A tyrosine on one strand of the target, a CENP-V/GFA domain-containing protein from Aspergillaceae, lay at the heart of the binding site, among phenylalanines, cysteines and charged residues. The binder was a helical miniprotein of 71 residues.

Target sequence: MPYTGRCNCTSISITLPAQPERSVACHCLNCKKAGGGSFSINYFINQDDMTIEDPSQAMKIYHDPNTSSGNKIQRHFCSSCGSPLFTLSPKVPGKAYLKAALFDSVSKPESVFFGDKQEEWVSISTA

Starting binder: GKMSKKDLDLLSFKIGQLGFLIMHGGSKEDVESKKKEIEEFIKKHEKYKDDEEMKELKEFFEQLLENYKNQ

Folding the sequences together gives this model.
């Protein structure tokens, strides 16, 4: 069953061949700032599995140099509504880290990264 | 024989976790721990070493490690 997500204004859609079985939660500060939440949920997918429809050419890239590793992250977002979409890195070729929040049904996270940045009042149940 | 789709998907996911740590600056301890987890998983499935998808995932894993060392 195809699995389709959309940015908030719906100008961009991203379709996968199926809902990924697994996701991860991330508490790094950059993810919190990018999405405006207390954590992000991400799918690890092949770039070739994403079918992107962006007829208005609303997708833009923020080249984020601000990581604790010094690695640059290419944050793709909708310039019309601000929705974060996915991130790429030259250190991880061929893969994308897709924001699960684009989808109505979100896969339960398998693991939590950067838990030292997790807010004390947040609990995440993992699979 | 052929490696199961479930085991291939799990290996791919573990390698994706390593990539995420490298991308976001996970500690050397966390990177090393995930690396060893992946190596152990591959060793347990050594009898499928000639499976084409297994080879592709191993090559990707090795590429990630090389990229990490070269920072």
């Amino acid at each position: 069953m195809p699995y389709t997500g959309r940015c908030n204004c719906t100008s961009i859609s991203i379709t996968l061949p199926a809902q990924p079985e697994r996701s991860v939660a991330c508490h790094c500060l950059n993810c919190k700032k990018a999405g405006g939440g207390s954590f992000s949920i991400n799918y690890f997918i092949n770039q070739d599995d994403m079918t992107i429809e962006d007829p208005s050419q609303a997708m833009k890239i923020y080249h984020d140099p601000n990581t604790s590793s010094g690695n640059k992250i290419q944050r793709h977002f909708c310039s019309s509504c601000g929705s974060p979409l996915f991130t790429l890195s030259p250190k991880v070729p061929g893969k994308a880290y897709l924001k699960a929040a684009l989808f109505d049904s979100v896969s339960k996270p398998e693991s939590v990264f950067f838990g030292d940045k997790q807010e004390e009042w947040v609990s995440i149940s993992t699979a | 024989g052929k490696m199961s789709k479930k085991d291939l998907d799990l290996l791919s996911f573990k390698i994706g976790q390593l990539g995420f740590l490298i991308m976001h600056g996970g500690s050397k301890e966390d990177v090393e721990s995930k690396k060893k987890e992946i190596e152990e998983f591959i060793k347990k499935h050594e009898k499928y070493k000639d499976d084409e998808e297994m080879k592709e995932l191993k090559e990707f894993f090795e590429q990630l490690l090389e990229n990490y060392k070269n920072q």

The binder's first helix crossed the site, with F20 against that tyrosine, target Y97, while its third helix met the target stretch from K91 to K95. All structures were computed, and each change in binding reflects how a model rated the predicted interface, with nothing measured. Each design was compared with the baseline, the best design up to that point.

## Design 1

Substituting Q to M at position 17, F to H at 20, G to A at 26 and N to D at 67 was expected to hurt. M17 packed on target V24 and F113 but could not keep the glutamine's hydrogen bond to S111. The smaller H20 lost target N42, and D67 gave up the hydrogen bonds to target K91. A26 settled against target F114, apparently too little to compensate.

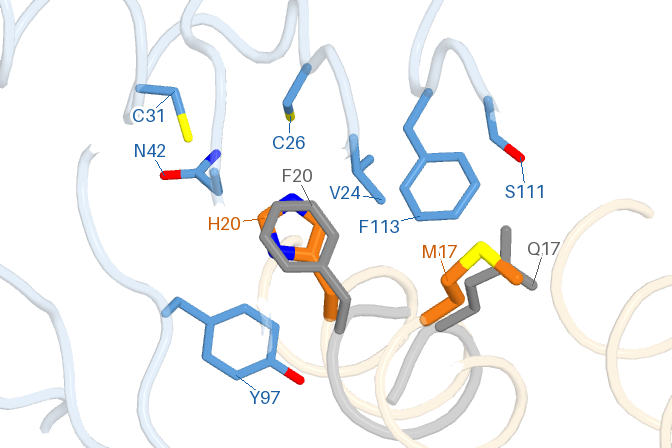
F to H at 20 and Q to M at 17 near target V24, N42, Y97, S111 and F113, with old side chains gray, new ones orange and target residues blue. Each close-up shows one of several predicted models, with close polar atoms joined by dashes; the text counts only contacts that most of the models share.

## Design 2

With D to T at position 9, Q to S at 17, L to I at 21 and Q to S at 63, the binder was predicted to bind more weakly. S17 and I21 both touched target F113, but the hydrogen bond from position 17 to target S111 was gone, probably because serine was too short. Positions 9 and 63 lost their faint contacts.

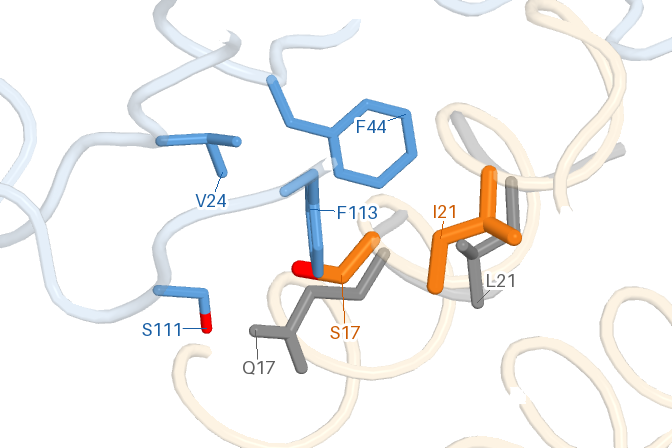
Q to S at 17 and L to I at 21, with target S111 and F113.

## Design 3

G to Y at position 25 and N to D at 67 gave what was expected to be a weaker binder. Y25 packed on target T67 and hydrogen-bonded to its backbone, where the glycine had only grazed the target. D67, however, lost its hold on target K91, even though its charge might have seemed suited to a lysine.

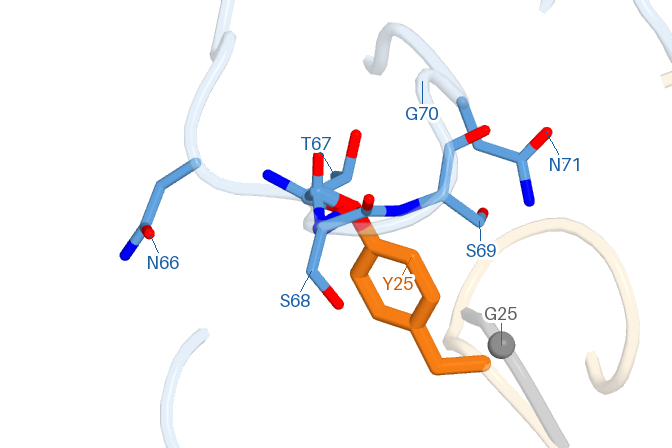
G to Y at 25, beside the target loop from N66 to N71.

## Design 4

The pair G to I at position 19 and G to S at 25 was expected to hurt badly. No reliable complex emerged, so the new contacts were unknown. Binder G19 had lain close to target V92 and Y97, and a branched side chain may not have fitted there.

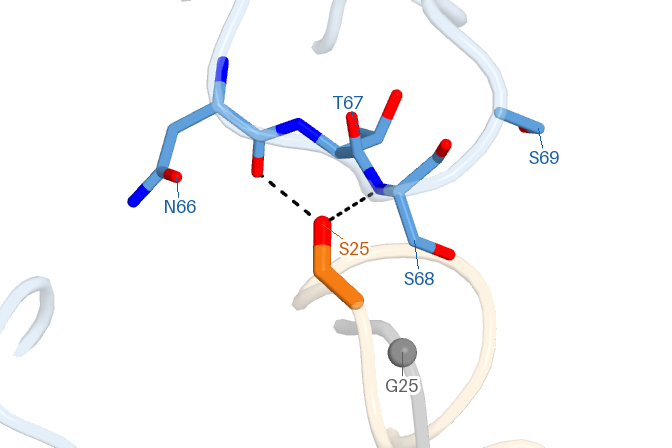
G to S at 25, with target T67, S68 and S69.

## Design 5

After F to L at position 60 and Q to T at 63, the design was predicted to bind more tightly. L60 kept the phenylalanine's contact with target K95 and added P93, and T63 packed on that proline, which the glutamine had only brushed. Compact side chains may have let the third helix sit more snugly. Hydrogen bonds also appeared from binder S12 to target K95 and from binder Q17 to target E110. Both substitutions entered the baseline.

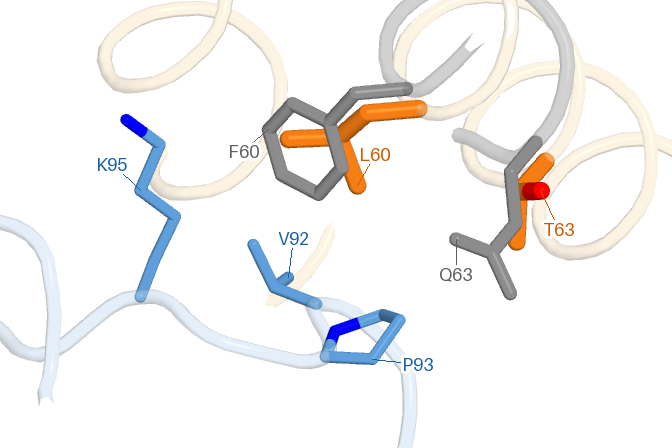
F to L at 60 and Q to T at 63, with target V92, P93 and K95.

## Design 6

F to W at position 20, together with G to A at 26, was expected to help. W20 retained target C26, F44, Y97 and F113 and reached C31 and N42, while A26 packed on target F114, which position 20 no longer touched. The larger ring plausibly filled this mostly nonpolar pocket better, though its share could not be separated from the alanine's. Both were carried forward.

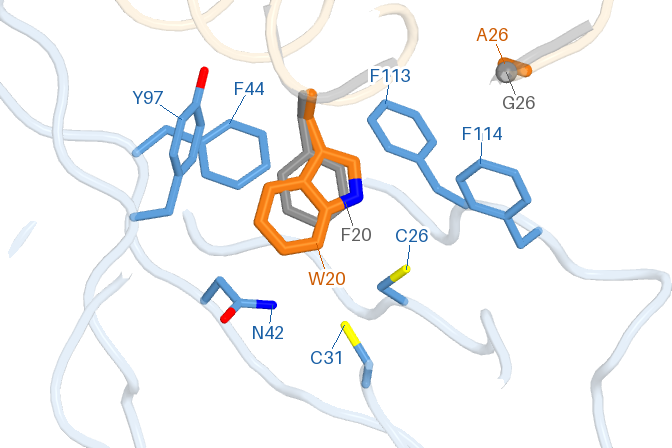
F to W at 20 and G to A at 26, with target C31, N42, Y97, F113 and F114.

## Design 7

A design carrying W to T at position 20 and A to I at 26 was expected to be a much weaker binder. T20 touched target F113 and F114 and had a backbone hydrogen bond to Y97, but the ring's packing on C26, C31, N42, F44 and Y97 vanished. I26 merely kept the alanine's partner, target F114. The emptied pocket was the likeliest cause.

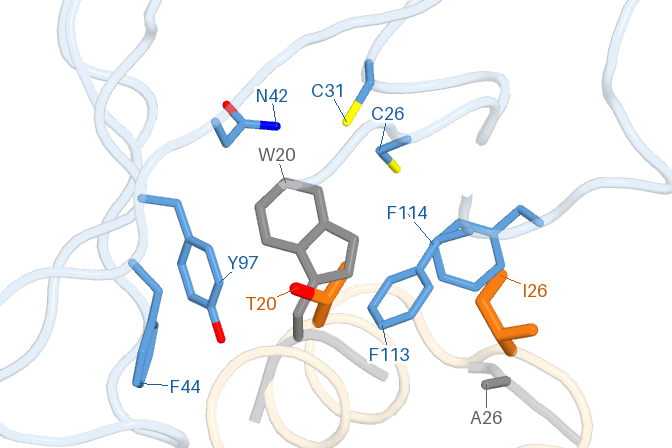
W to T at 20 and A to I at 26, with target C26, F44, Y97 and F114.

## Design 8

Changing L to V at position 10 and F to K at 13 was expected to hurt greatly. K13 formed a salt bridge with target E110 and still touched F44, but lost the phenylalanine's packing on R22 and V24. V10 had no lasting contact, and binder Q17 lost its bond to target S111. An exposed charge pair seemed a poor trade for a broad aromatic face.

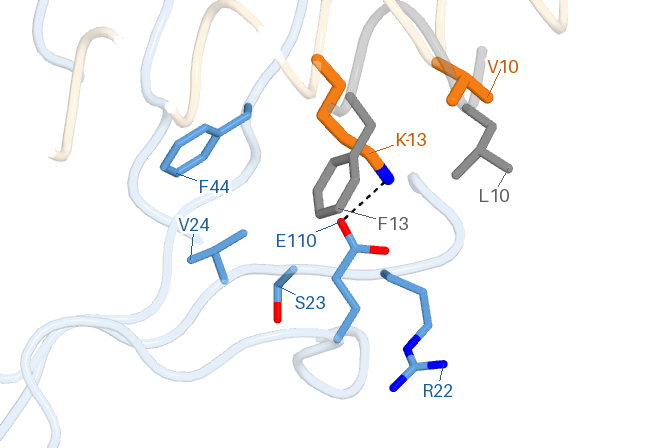
F to K at 13 and L to V at 10, with target R22, V24, F44 and E110.

## Design 9

With L to V at position 10 and L to F at 60, the binder was predicted to bind far more weakly. F60 added target F44 and V92 to the leucine's partners, and V10 skimmed target R22 as before. Hydrogen bonds from binder Q17 to target E110 and binder Q71 to target K91 were lost, but the contacts did not explain so large a drop.

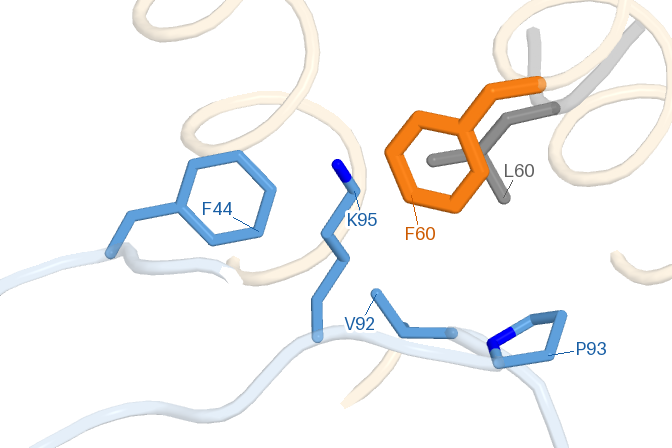
L to F at 60, with target F44, V92, P93 and K95.

## Design 10

F to L at position 13 and L to R at 64 yielded what was expected to be a far weaker binder. The model could not place it with confidence. L64 had rested on target V92, a nonpolar spot flanked by lysines, where arginine may have been unwelcome. The ring at position 13 had been removed as well.

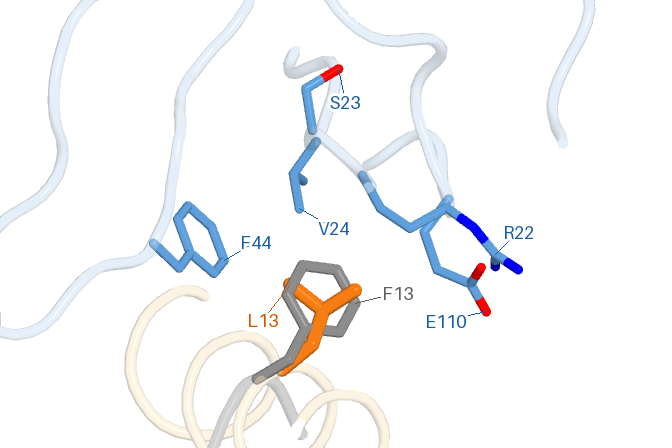
F to L at 13, with target R22, V24, F44 and E110.

## Design 11

The substitutions L to K at position 10 and F to L at 13 were expected to hurt. L13 held only target F44, letting go of R22, V24 and E110, which suggested that leucine could not span this patch. K10 made no stable contact, perhaps repelled by target R22.

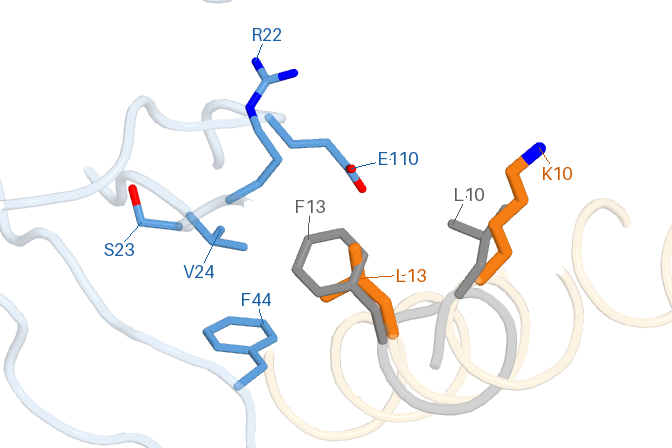
F to L at 13 and L to K at 10, with target R22, V24, F44 and E110.

## Design 12

Combining S to T at position 12, F to L at 13, L to F at 21 and T to V at 63 gave a design predicted to bind more weakly. L13 again covered little, this time only target E110. T12 exchanged the hydrogen bond to target K95 for packing on F44, which binder Q17 and W20 no longer touched. F21 added target F114, and V63 stayed on target P93.

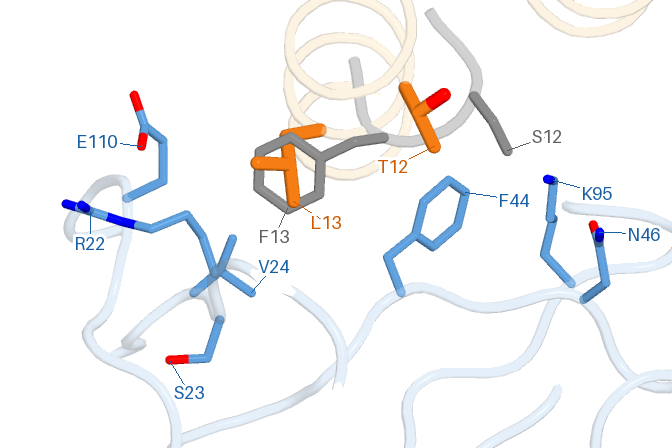
F to L at 13 and S to T at 12, with target F44, K95 and E110.

## Design 13

G to F at position 16, Q to L at 17, L to R at 21 and G to A at 25 were together expected to hurt severely. No dependable binding arrangement was found. G16 had brought the helix backbone within hydrogen-bonding distance of target Y97, so a ring there may have crowded the surface. Leucine also lacked the amide with which Q17 had bonded to target E110 and S111.

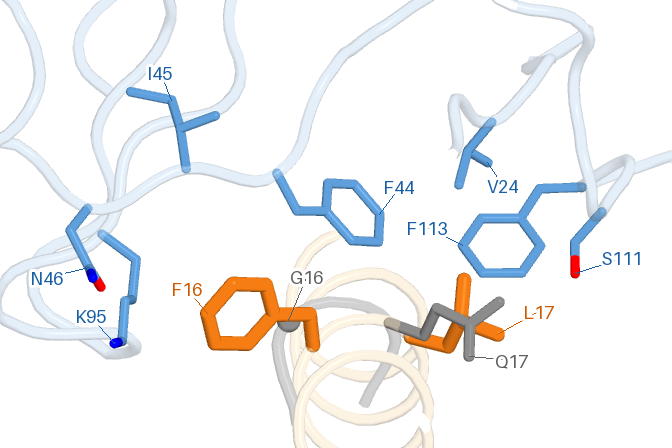
Q to L at 17 and G to F at 16, with target F44, K95, S111 and F113.

## Design 14

With E to D at position 40, E to A at 56, T to Y at 63 and L to I at 64, the design was expected to be a stronger binder. Y63 and I64 kept their predecessors' partners, target P93 and V92, while positions 40 and 56 stayed off the interface. Binder N67 lost a hydrogen bond to the backbone of target K91. Aromatic rings often stack well on proline, but the contacts left the gain unexplained. All four substitutions joined the baseline.

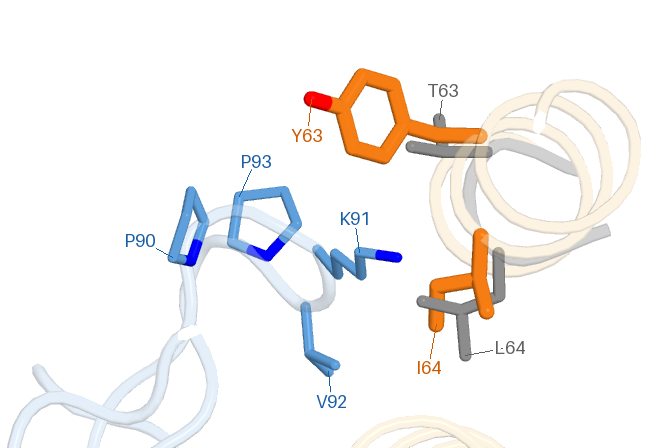
L to I at 64 and T to Y at 63, with target V92 and P93.

## Design 15

Substituting F to R at position 13, L to I at 21, Y to Q at 63 and N to A at 67 was expected to hurt. R13 made a salt bridge with target E110 but abandoned R22, V24 and F44, and Q63 scarcely reached target P93. I21 stayed on target F113 and A67 packed on target K91, which apparently did not make up for the missing rings.

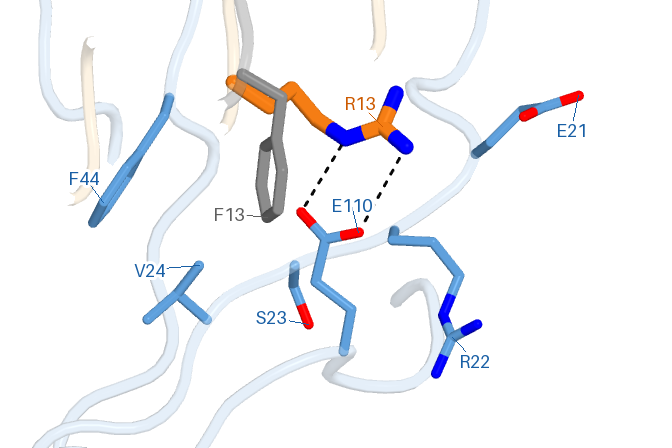
F to R at 13, with target R22, V24, F44 and E110.

## Design 16

L to I at position 10 and G to Y at 16 produced a binder predicted to bind much more weakly. Y16 packed on target F44, I45 and K95 and hydrogen-bonded to N46 and K95. Yet I10 left target R22, and binder S12, Q17 and W20 lost hydrogen bonds to target K95, E110 and Y97 respectively. The tyrosine may have made its contacts by nudging the helix out of place.

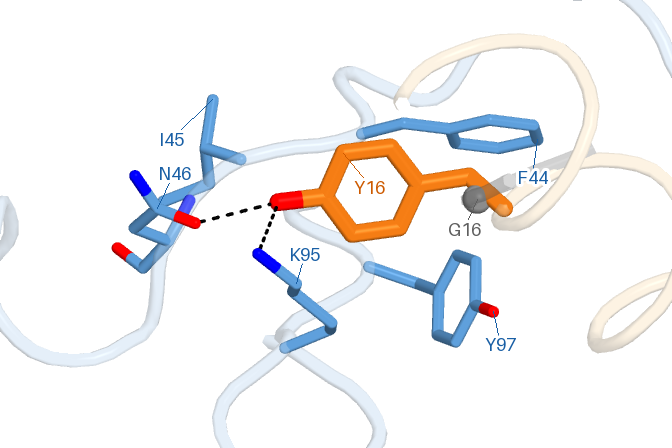
G to Y at 16, with target F44, N46, K95 and Y97.

## Design 17

The design with L to M at position 21, H to Q at 24, L to Y at 60 and Y to N at 63 was expected to be a far weaker binder. M21 kept target F113, but Q24 held only target F114, losing the histidine's contacts with C28 and I73. Y60 hydrogen-bonded to the backbone of target P93, yet neither it nor N63 packed on that proline. Nonpolar cover was thus lost in separate places, a plausible cause.

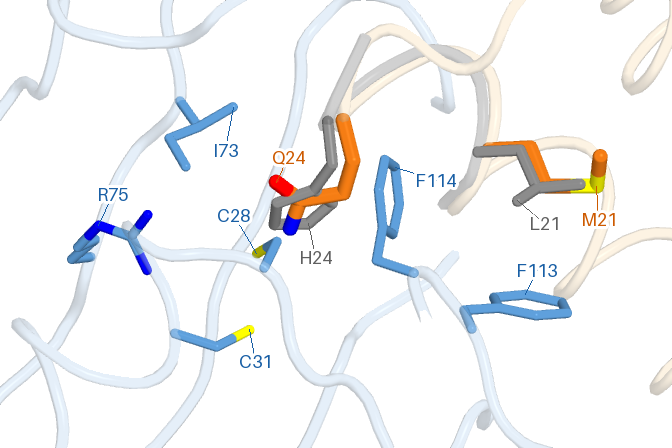
H to Q at 24 and L to M at 21, with target C28, I73, F113 and F114.

## Design 18

L to A at position 10 and N to T at 67 were expected to hurt. T67 packed on target K91, which the asparagine had only grazed in this baseline. A10 fell short of target R22, however, and binder Q17 lost its hydrogen bond to target E110.

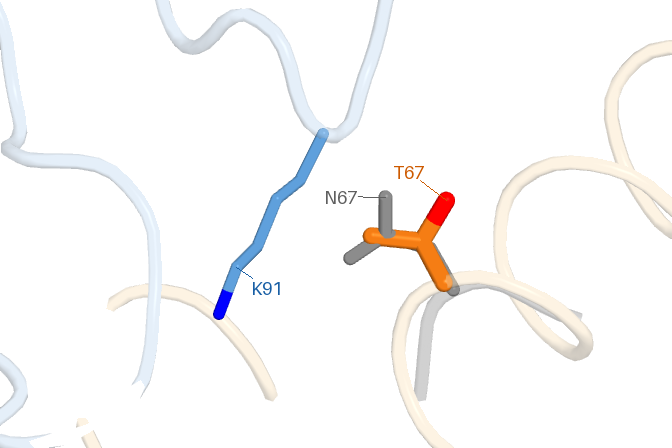
N to T at 67, beside target K91.

## What the target wanted

Design 14 was the best overall, carrying the substitutions of designs 5, 6 and 14. It had a confidently modelled interface and was predicted to bind far more tightly than the start.

Final binder: GKMSKKDLDLLSFKIGQLGWLIMHGASKEDVESKKKEIEDFIKKHEKYKDDEEMKALKELFEYILENYKNQ

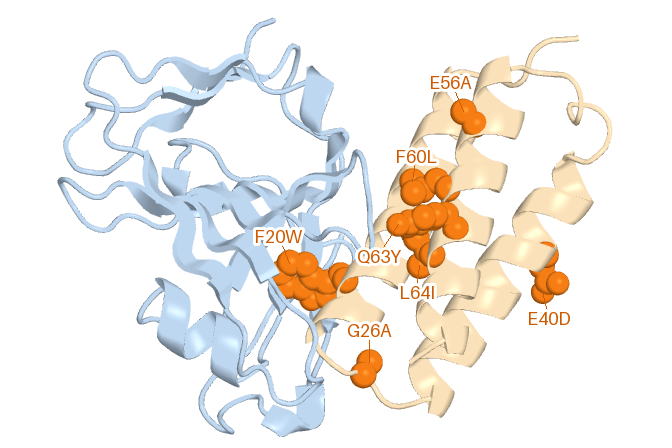
The final complex, with the target pale blue, the binder pale orange and side chains that differ from the start as orange spheres.

Substitutions always came in groups, so each preference below is an inference. On the binder's first helix, the predictions favored a large aromatic at 20, tryptophan in the best design, for the pocket around target Y97 and F113. They favored phenylalanine at 13 across target R22, V24, F44 and E110, leucine at 10 beside R22, and glutamine at 17 for hydrogen bonds to E110 and S111. Binder S12 bonded to target K95, while M23 and H24 covered target I73 and A26 met F114. On the third helix, L60, Y63 and I64 supplied the favored packing on target V92 and P93.

The predictions disfavored designs that replaced the glycines at binder positions 16, 19 or 25, shrank the ring at 20, swapped F13 for leucine or a charged residue, or put arginine at 64 or aspartate at 67. New contacts were generally not expected to help when they came at the cost of the first helix's packing and hydrogen bonds.